The target is a nucleotidyltransferase domain-containing protein from Bacillota.

Target sequence: MLKKINFQNRKIDLLLMDLEKRLKNIYGEKLKKILLYGSYARGDNDEESDLDIMLLLDMDEEEIKRKQGRLLDVVVDLTTQYGIVLSIIENNYDHFYEWAEVLPFFANIKREGIDIYG

Starting minibinder sequence: MLKEEGPIFLEDGRTVEIVRILKKENNLYLFVRYIDPDNYISALVPVVIDLNSKIAIFARLKLFDNFKEIKEKIEEYISKNFGGVKIKVKER

Computed backbone of the complex, before any changes:
């Protein structure tokens, strides 16, 4: 189920809906969670801010690598279509939550992240 | 005409690779794959260069303790292909 985030910019809402649709097409049931983090999640974004996404997958490293070309195509398409820089980090779902207790970068994403999906 | 670069290996095992280059209107997009194995990061981070103003914005530069080598390689690539583009670094 898509969790709608009502940001001040209608364009962001459309981009995030498009992103979820395209990611479901790539990963199917292996797509476990899409987290929005960074300045857009905190609400201190500006016109030059990236839209920062953590993508959590029920996939090991080799499975993730096999899909990286398709993910790249999505990032290219959406960044250029909406004129908003889309930055994506991909990780295994269980690994992210296990290491969020230790790695400061993951801990920050877990703390401030907004569930877009999952 | 536009050529992808092979990976840049950093001293600490991190890698940066330009995996897609796209020119659209007056913008040059460099899509960069950043890998930091010690912190379990695999990130796809676009860099956008405004060819009119010749300003580049690095979307994830705070992930790099020392951005000098990466910035210089990107500047060299841009200078070689698009005539001396001044890079203004913007951090998040």
């Amino acid at each position: 189920m898509l969790k709608k985030i009502n940001f001040q910019n209608r364009k962001i809402d459309l981009l995030l809906m498009d992103l979820e649709k395209r990611l479901k097409n790539i990963y199917g049931e292996k797509l476990k969670k899409i987290l929005l983090y960074g300045s857009y999640a905190r609400g201190d974004n500006d016109e030059e801010s990236d839209l920062d996404i953590m993508l959590l997958l029920d996939m090991d490293e080799e499975e993730i690598k096999r899909k990286q070309g398709r993910l790249l195509d999505v990032v290219v398409d959406l960044t250029t279509q909406y004129g908003i820089v889309l930055s994506i980090i991909e990780n295994n779902y269980d690994h992210f939550y296990e290491w969020a207790e230790v790695l400061p970068f993951f801990a920050n994403i877990k703390r401030e992240g907004i569930d877009i999906y999952g | 005409m536009l050529k992808e670069e092979g990976p840049i290996f950093l001293e600490d095992g991190r890698t940066v690779e330009i995996v897609r280059i796209l020119k659209k209107e007056n913008n040059l997009y460099l899509f960069v794959r950043y890998i930091d194995p010690d912190n379990y990061i695999s990130a796809l981070v676009p860099v956008v260069i405004d060819l009119n103003s010749k300003i580049a914005i690095f979307a994830r530069l705070k992930l790099f303790d020392n951005f000098k080598e990466i910035k210089e390689k990107i500047e060299e690539y841009i200078s070689k292909n698009f005539g001396g583009v001044k890079i203004k670094v913007k951090e998040r």

All structures and binding changes here are computed predictions, and none has been observed in an experiment.

How does L22F + F31S change predicted binding relative to the template, the best design so far? It erodes binding severely. Binder F31 lies against L72, V75, V76 and T79 on a target helix, with binder L22 beside target T80. The new design has no reliable pose to inspect, but serine is probably too small and polar to cover that largely hydrophobic patch.

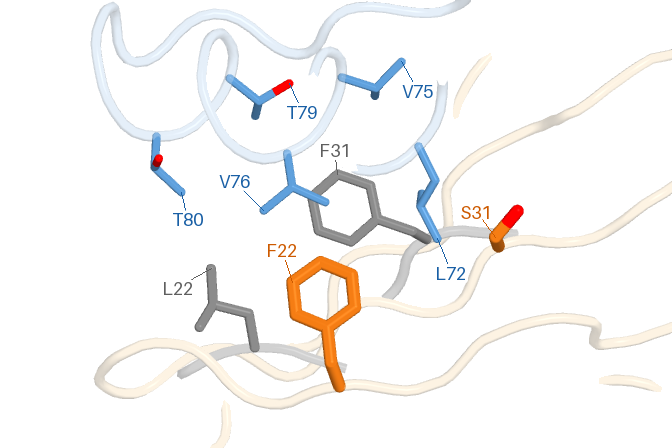
F31S + L22F near target L72, V75, V76, T79 and T80, with old side chains gray, new ones orange and target residues blue. These views use one predicted model apiece and draw its polar contacts as dashes; the text goes by what most predictions agree on, which may be fewer bonds.

Is the R33N + A43Q + L44I + L63A design worse at binding than the template? Yes, it is predicted to be worse. Binder Q43 adds a hydrogen bond to target S87, and I44 reaches target L71. However, binder N33 only grazes target Q68, F31 loses target L72, and K90 loses its salt bridge to target D46. These losses seem to outweigh the gains.

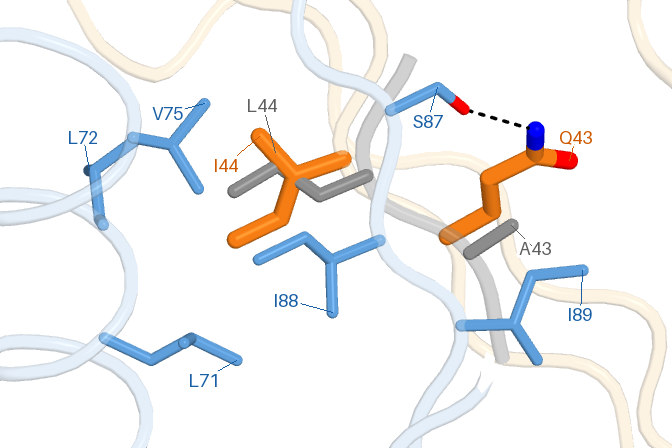
L44I + A43Q near target L71, L72, V75, S87, I88 and I89.

Any binding penalty from K24R + Y29R + L44F + L63R? Yes, a large predicted penalty. Binder R63 forms a salt bridge with target D52, but R29 gives up the tyrosine's contact with target T80. Binder F44 trades target V75 for L71, while F31 comes off target L72. The bulkier ring at 44 may disturb the fit against the helix.

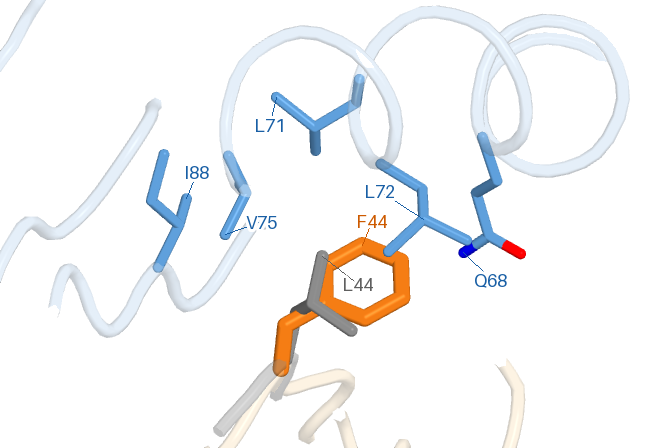
L44F near target Q68, L71, L72, V75 and I88.

What does F31Q + R92S do to predicted binding? It weakens it sharply, leaving no dependable pose. The swaps remove the binder's ring from the target's hydrophobic helix face, along with the arginine that pairs with target D52. Either could matter, though F31 is also missing from the earlier design that fails to settle into a pose.

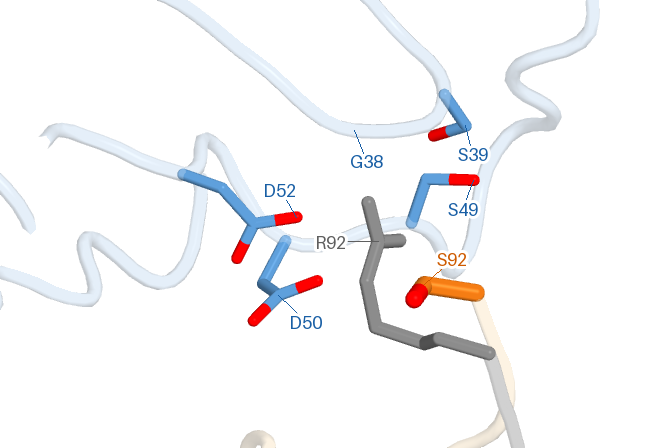
R92S near target G38, S39, S49, D50 and D52.

Does S42G + R60G bind worse than the template? No, it is predicted to bind better. Binder G42 keeps the backbone hydrogen bond to target E90. Binder G60 exchanges a salt bridge to target D52 for a backbone hydrogen bond to D50. Binder V45 now meets target S87, and F64 meets target I89 and F105, replacing L63 against the latter. Glycine's flexibility may let the loop settle more closely. This design becomes the template.

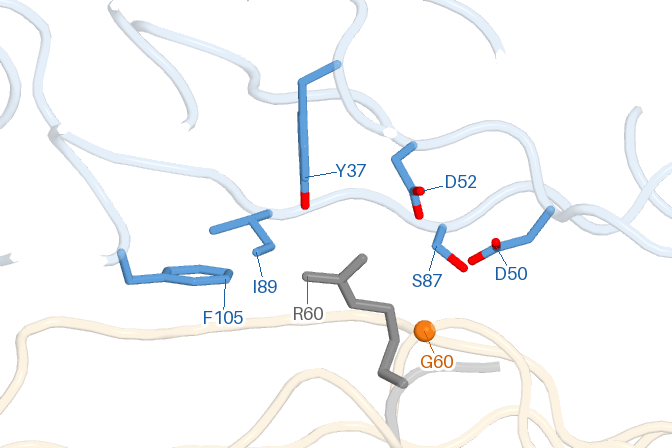
R60G near target Y37, D50, D52, S87, I89 and F105.

Is there a binding cost to R20I + R33L? Yes, a heavy one in the prediction. Binder R20 lays its long side chain over target L72 and V76 and pairs its charge with D73, whereas isoleucine keeps only L72. Binder L33 hardly reaches target Q68, and Y40 loses target W99 and F106. Short hydrophobic side chains seem poor substitutes for these arginines.

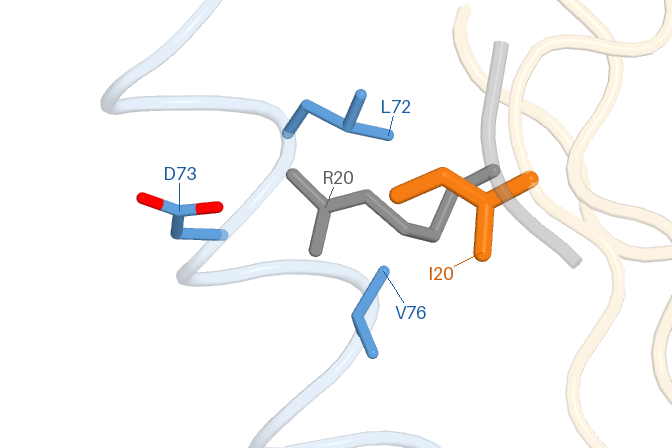
R20I near target L72, D73 and V76.

How does N39T + Y40R + G42N + L63P affect predicted binding? It boosts it. Binder R40 gives up the tyrosine's contacts with target W99, L103 and F106, but gains a salt bridge to E61 and keeps its backbone bond to N91. Binder T39 takes over target L103 and bonds through its backbone to H95. Binder N42 rests against target E90, I41 picks up target F106, and P63 remains peripheral. The new charge pair plausibly helps, though no swap is tested alone. All four pass into the template.

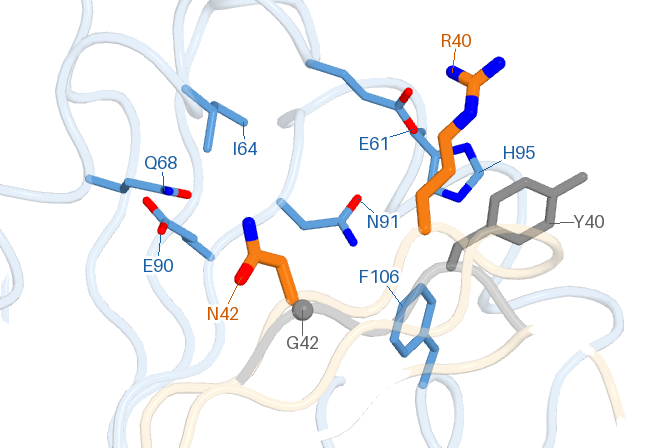
Y40R + G42N near target E61, I64, Q68, E90, N91, H95 and F106.

Is Y29S + D38Y + I41F + A59H a weaker binder than the template? Yes, it is predicted to be weaker. The larger binder residues add contacts: Y38 with target W99, F41 with target I89, and H59 with target D50 and V85. Yet binder S29 cannot span to target T79 and T80, L22 and K24 lose their packing against T80, and G60 loses its bond to target D50. Added bulk apparently does not make up for this.

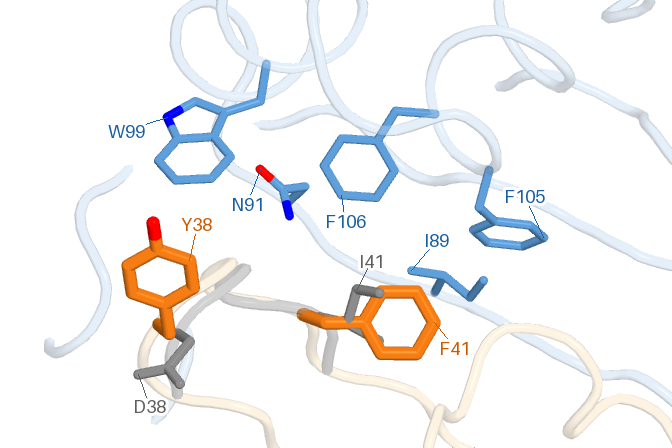
I41F + D38Y near target I89, N91, W99, F105 and F106.

Any penalty from F31N + P46N + G60A + K90R? Yes, predicted binding falls steeply. Binder N31 retains only target L72 from the ring's patch. Binder N46 hydrogen-bonds to the backbone of target L86 but loses proline's nonpolar fit against V85 and L86. Binder A60 and R90 preserve their predecessors' contacts, so the polar swaps at 31 and 46 are the likelier causes.

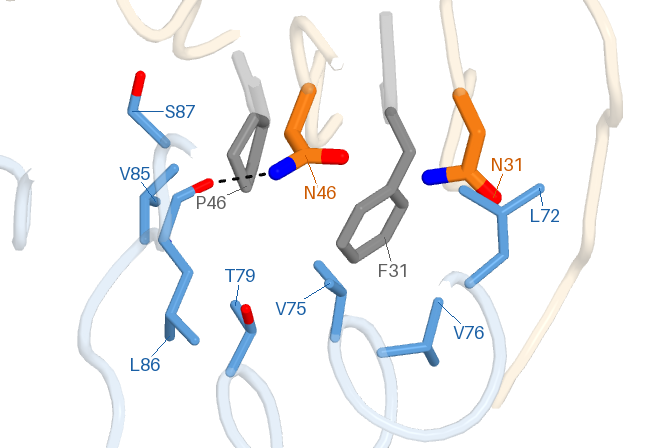
P46N + F31N near target L72, V75, V76, T79, V85, L86 and S87.

What happens to predicted binding with Y29H + D38E + I41T + F64E? It erodes. Binder T41 loses isoleucine's snug fit against target F105 and F106, and E64 drops target I89 while placing a charge beside F105. Binder H29 only brushes target T79, and E38 changes little. Two nonpolar surfaces are left less well covered, which probably explains the decline.

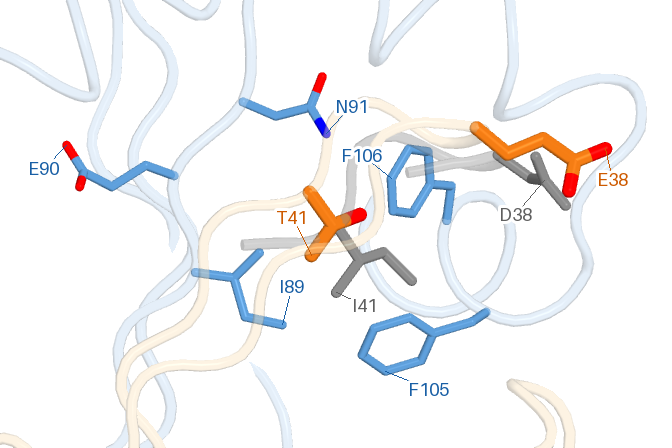
I41T + D38E near target I89, E90, N91, F105 and F106.

Does K24D + F31L + P46L + K90T fall below the template? Yes, far below in predicted binding. Binder L31 is hydrophobic yet touches only target L72, suggesting that the ring's size and shape matter too. Binder L46 leaves target V85 and L86 for T79. Binder D24 and T90 lose the lysines' hydrogen bond to target T80 and salt bridge to target E48, respectively, so the blame cannot be assigned to one swap.

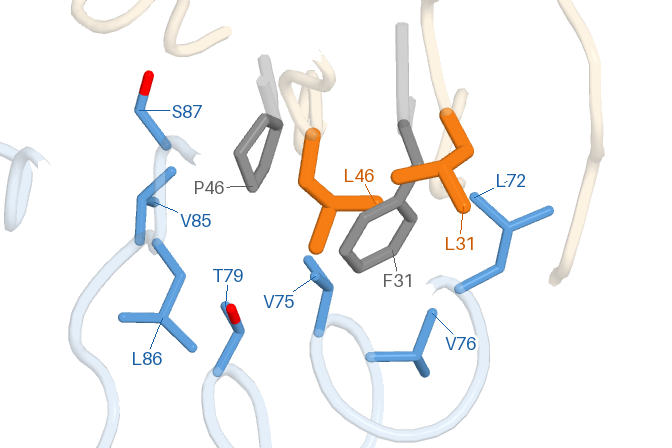
P46L + F31L near target L72, V75, V76, T79, V85, L86 and S87.

Does R20L + R40Y + N42H + L44M carry a binding penalty? Yes, one is predicted. Binder H42 gains contacts with target E61, I64 and K65, and M44 keeps the leucine's partners. But binder L20 and Y40 cannot form the arginines' salt bridges to target D73 and E61, and binder R33 loses its own to target E90. These charge pairs appear to be worth more than the extra packing.

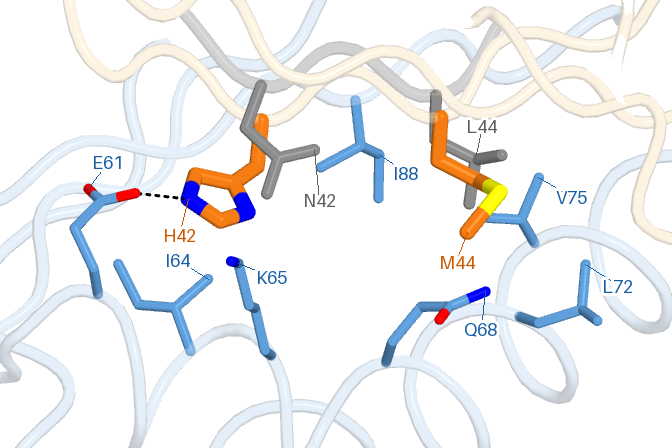
N42H + L44M near target E61, I64, K65, Q68, L72, V75 and I88.

How does L22M + V45I + K88G + R92G alter predicted binding? It leaves it about as is, and the template stays. Binder I45 still meets target S87, M22 loosens the contact with target T80, and R92 is already marginal in the template. Binder G88 loses a salt bridge to target E48, perhaps tolerably because binder K90 also pairs with that glutamate.

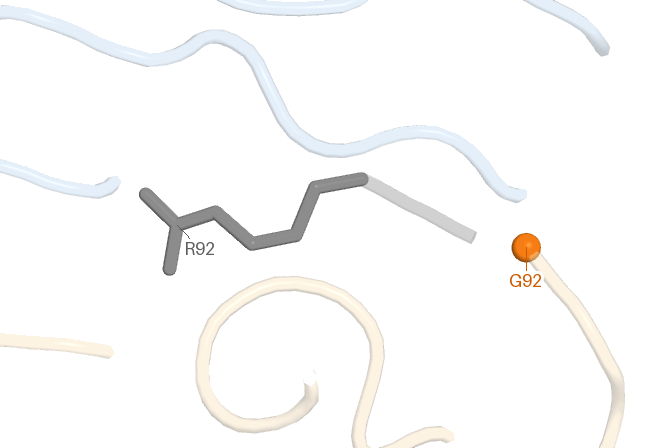
R92G, with the old binder overlaid on the new pose and no target residue near enough to draw.

Is A43I + L44S worse at binding than the template? Yes, it is predicted to be much worse. Binder I43 gains contact with target I89. Binder S44 keeps the backbone bond to target I88 but loses leucine's contacts with L72 and V75, and binder F31 also slips off L72. Backbone pairing seems insufficient without a hydrophobic side chain to bridge the target's strand and helix.

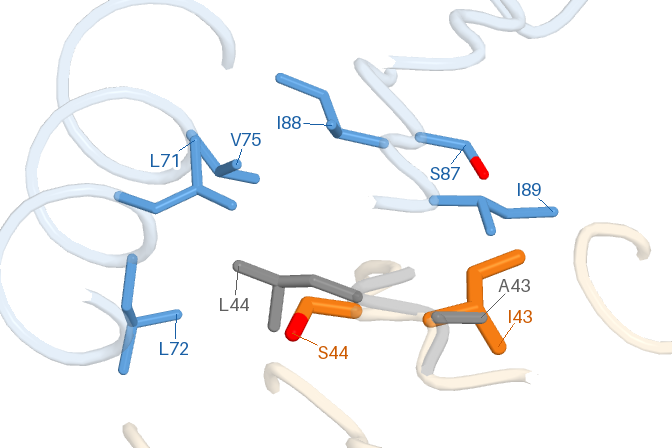
L44S + A43I near target L71, L72, V75, S87, I88 and I89.

Any binding cost from F31N + T39V + V45Q + P63S? Yes, a large one is predicted. Binder V39 adds target W99, Q45 hydrogen-bonds to target S87 and I88, and S63 touches target F105. Once again, though, binder N31 abandons target V75, V76 and T79, while L22 and K24 lose their hold on target T80. The missing ring is the likeliest cause.

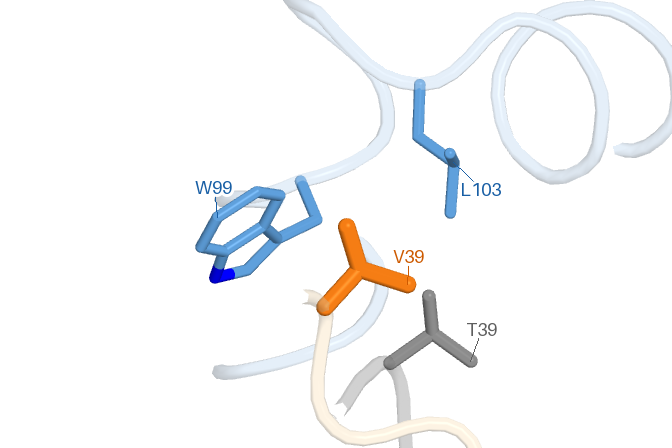
T39V near target W99 and L103.

What is the predicted effect of R20F + K88V on binding? It erodes it. Binder F20 covers target L72 and V76 as arginine does, but cannot pair with D73. Binder V88 loses target E48, and N42 loses its packing against target E90. Since an earlier design tolerates removing K88, the lost charge at 20 is the stronger suspect.

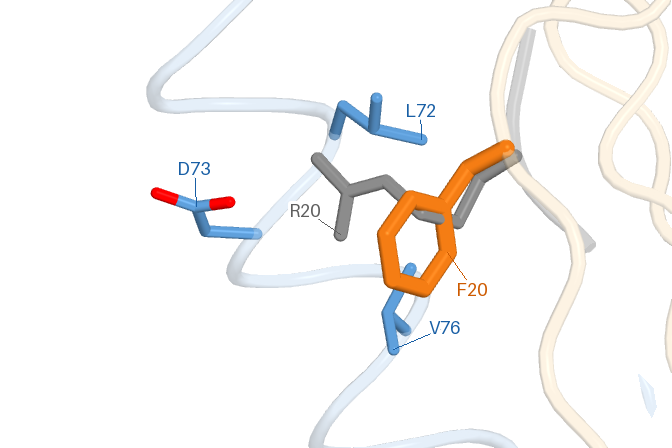
R20F near target L72, D73 and V76.

The best design overall differs from the start by N39T + Y40R + S42N + R60G + L63P. It is predicted to bind better, with a confidently modelled interface.

Final sequence: MLKEEGPIFLEDGRTVEIVRILKKENNLYLFVRYIDPDTRINALVPVVIDLNSKIAIFAGLKPFDNFKEIKEKIEEYISKNFGGVKIKVKER

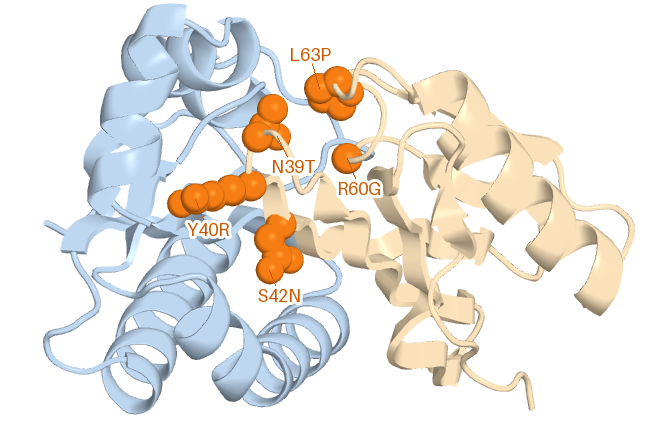
The final complex, with the target pale blue, the binder pale orange and side chains that differ from the start as orange spheres.

The predictions favor a binder that covers the target's L72–T80 helix face while pairing its backbone with target I88, E90 and N91. Covering that face calls for phenylalanine at binder 31, leucine at 44 and tyrosine at 29. Nearby, nonpolar binder P46 suits target V85 and L86, while binder I41 and F64 suit the patch around target F105.

Around this core, the predictions favor arginines at binder 20 and 40, facing target D73 and E61, and a backbone bond from binder 60 to target D50, as glycine provides. Binder 88 and 92 appear tolerant of change. Avoid shrinking the core side chains, making them polar, or trading those arginines for hydrophobic residues, since new contacts elsewhere generally fail to compensate. Because the swaps are all tested in combination, each preference remains an inference.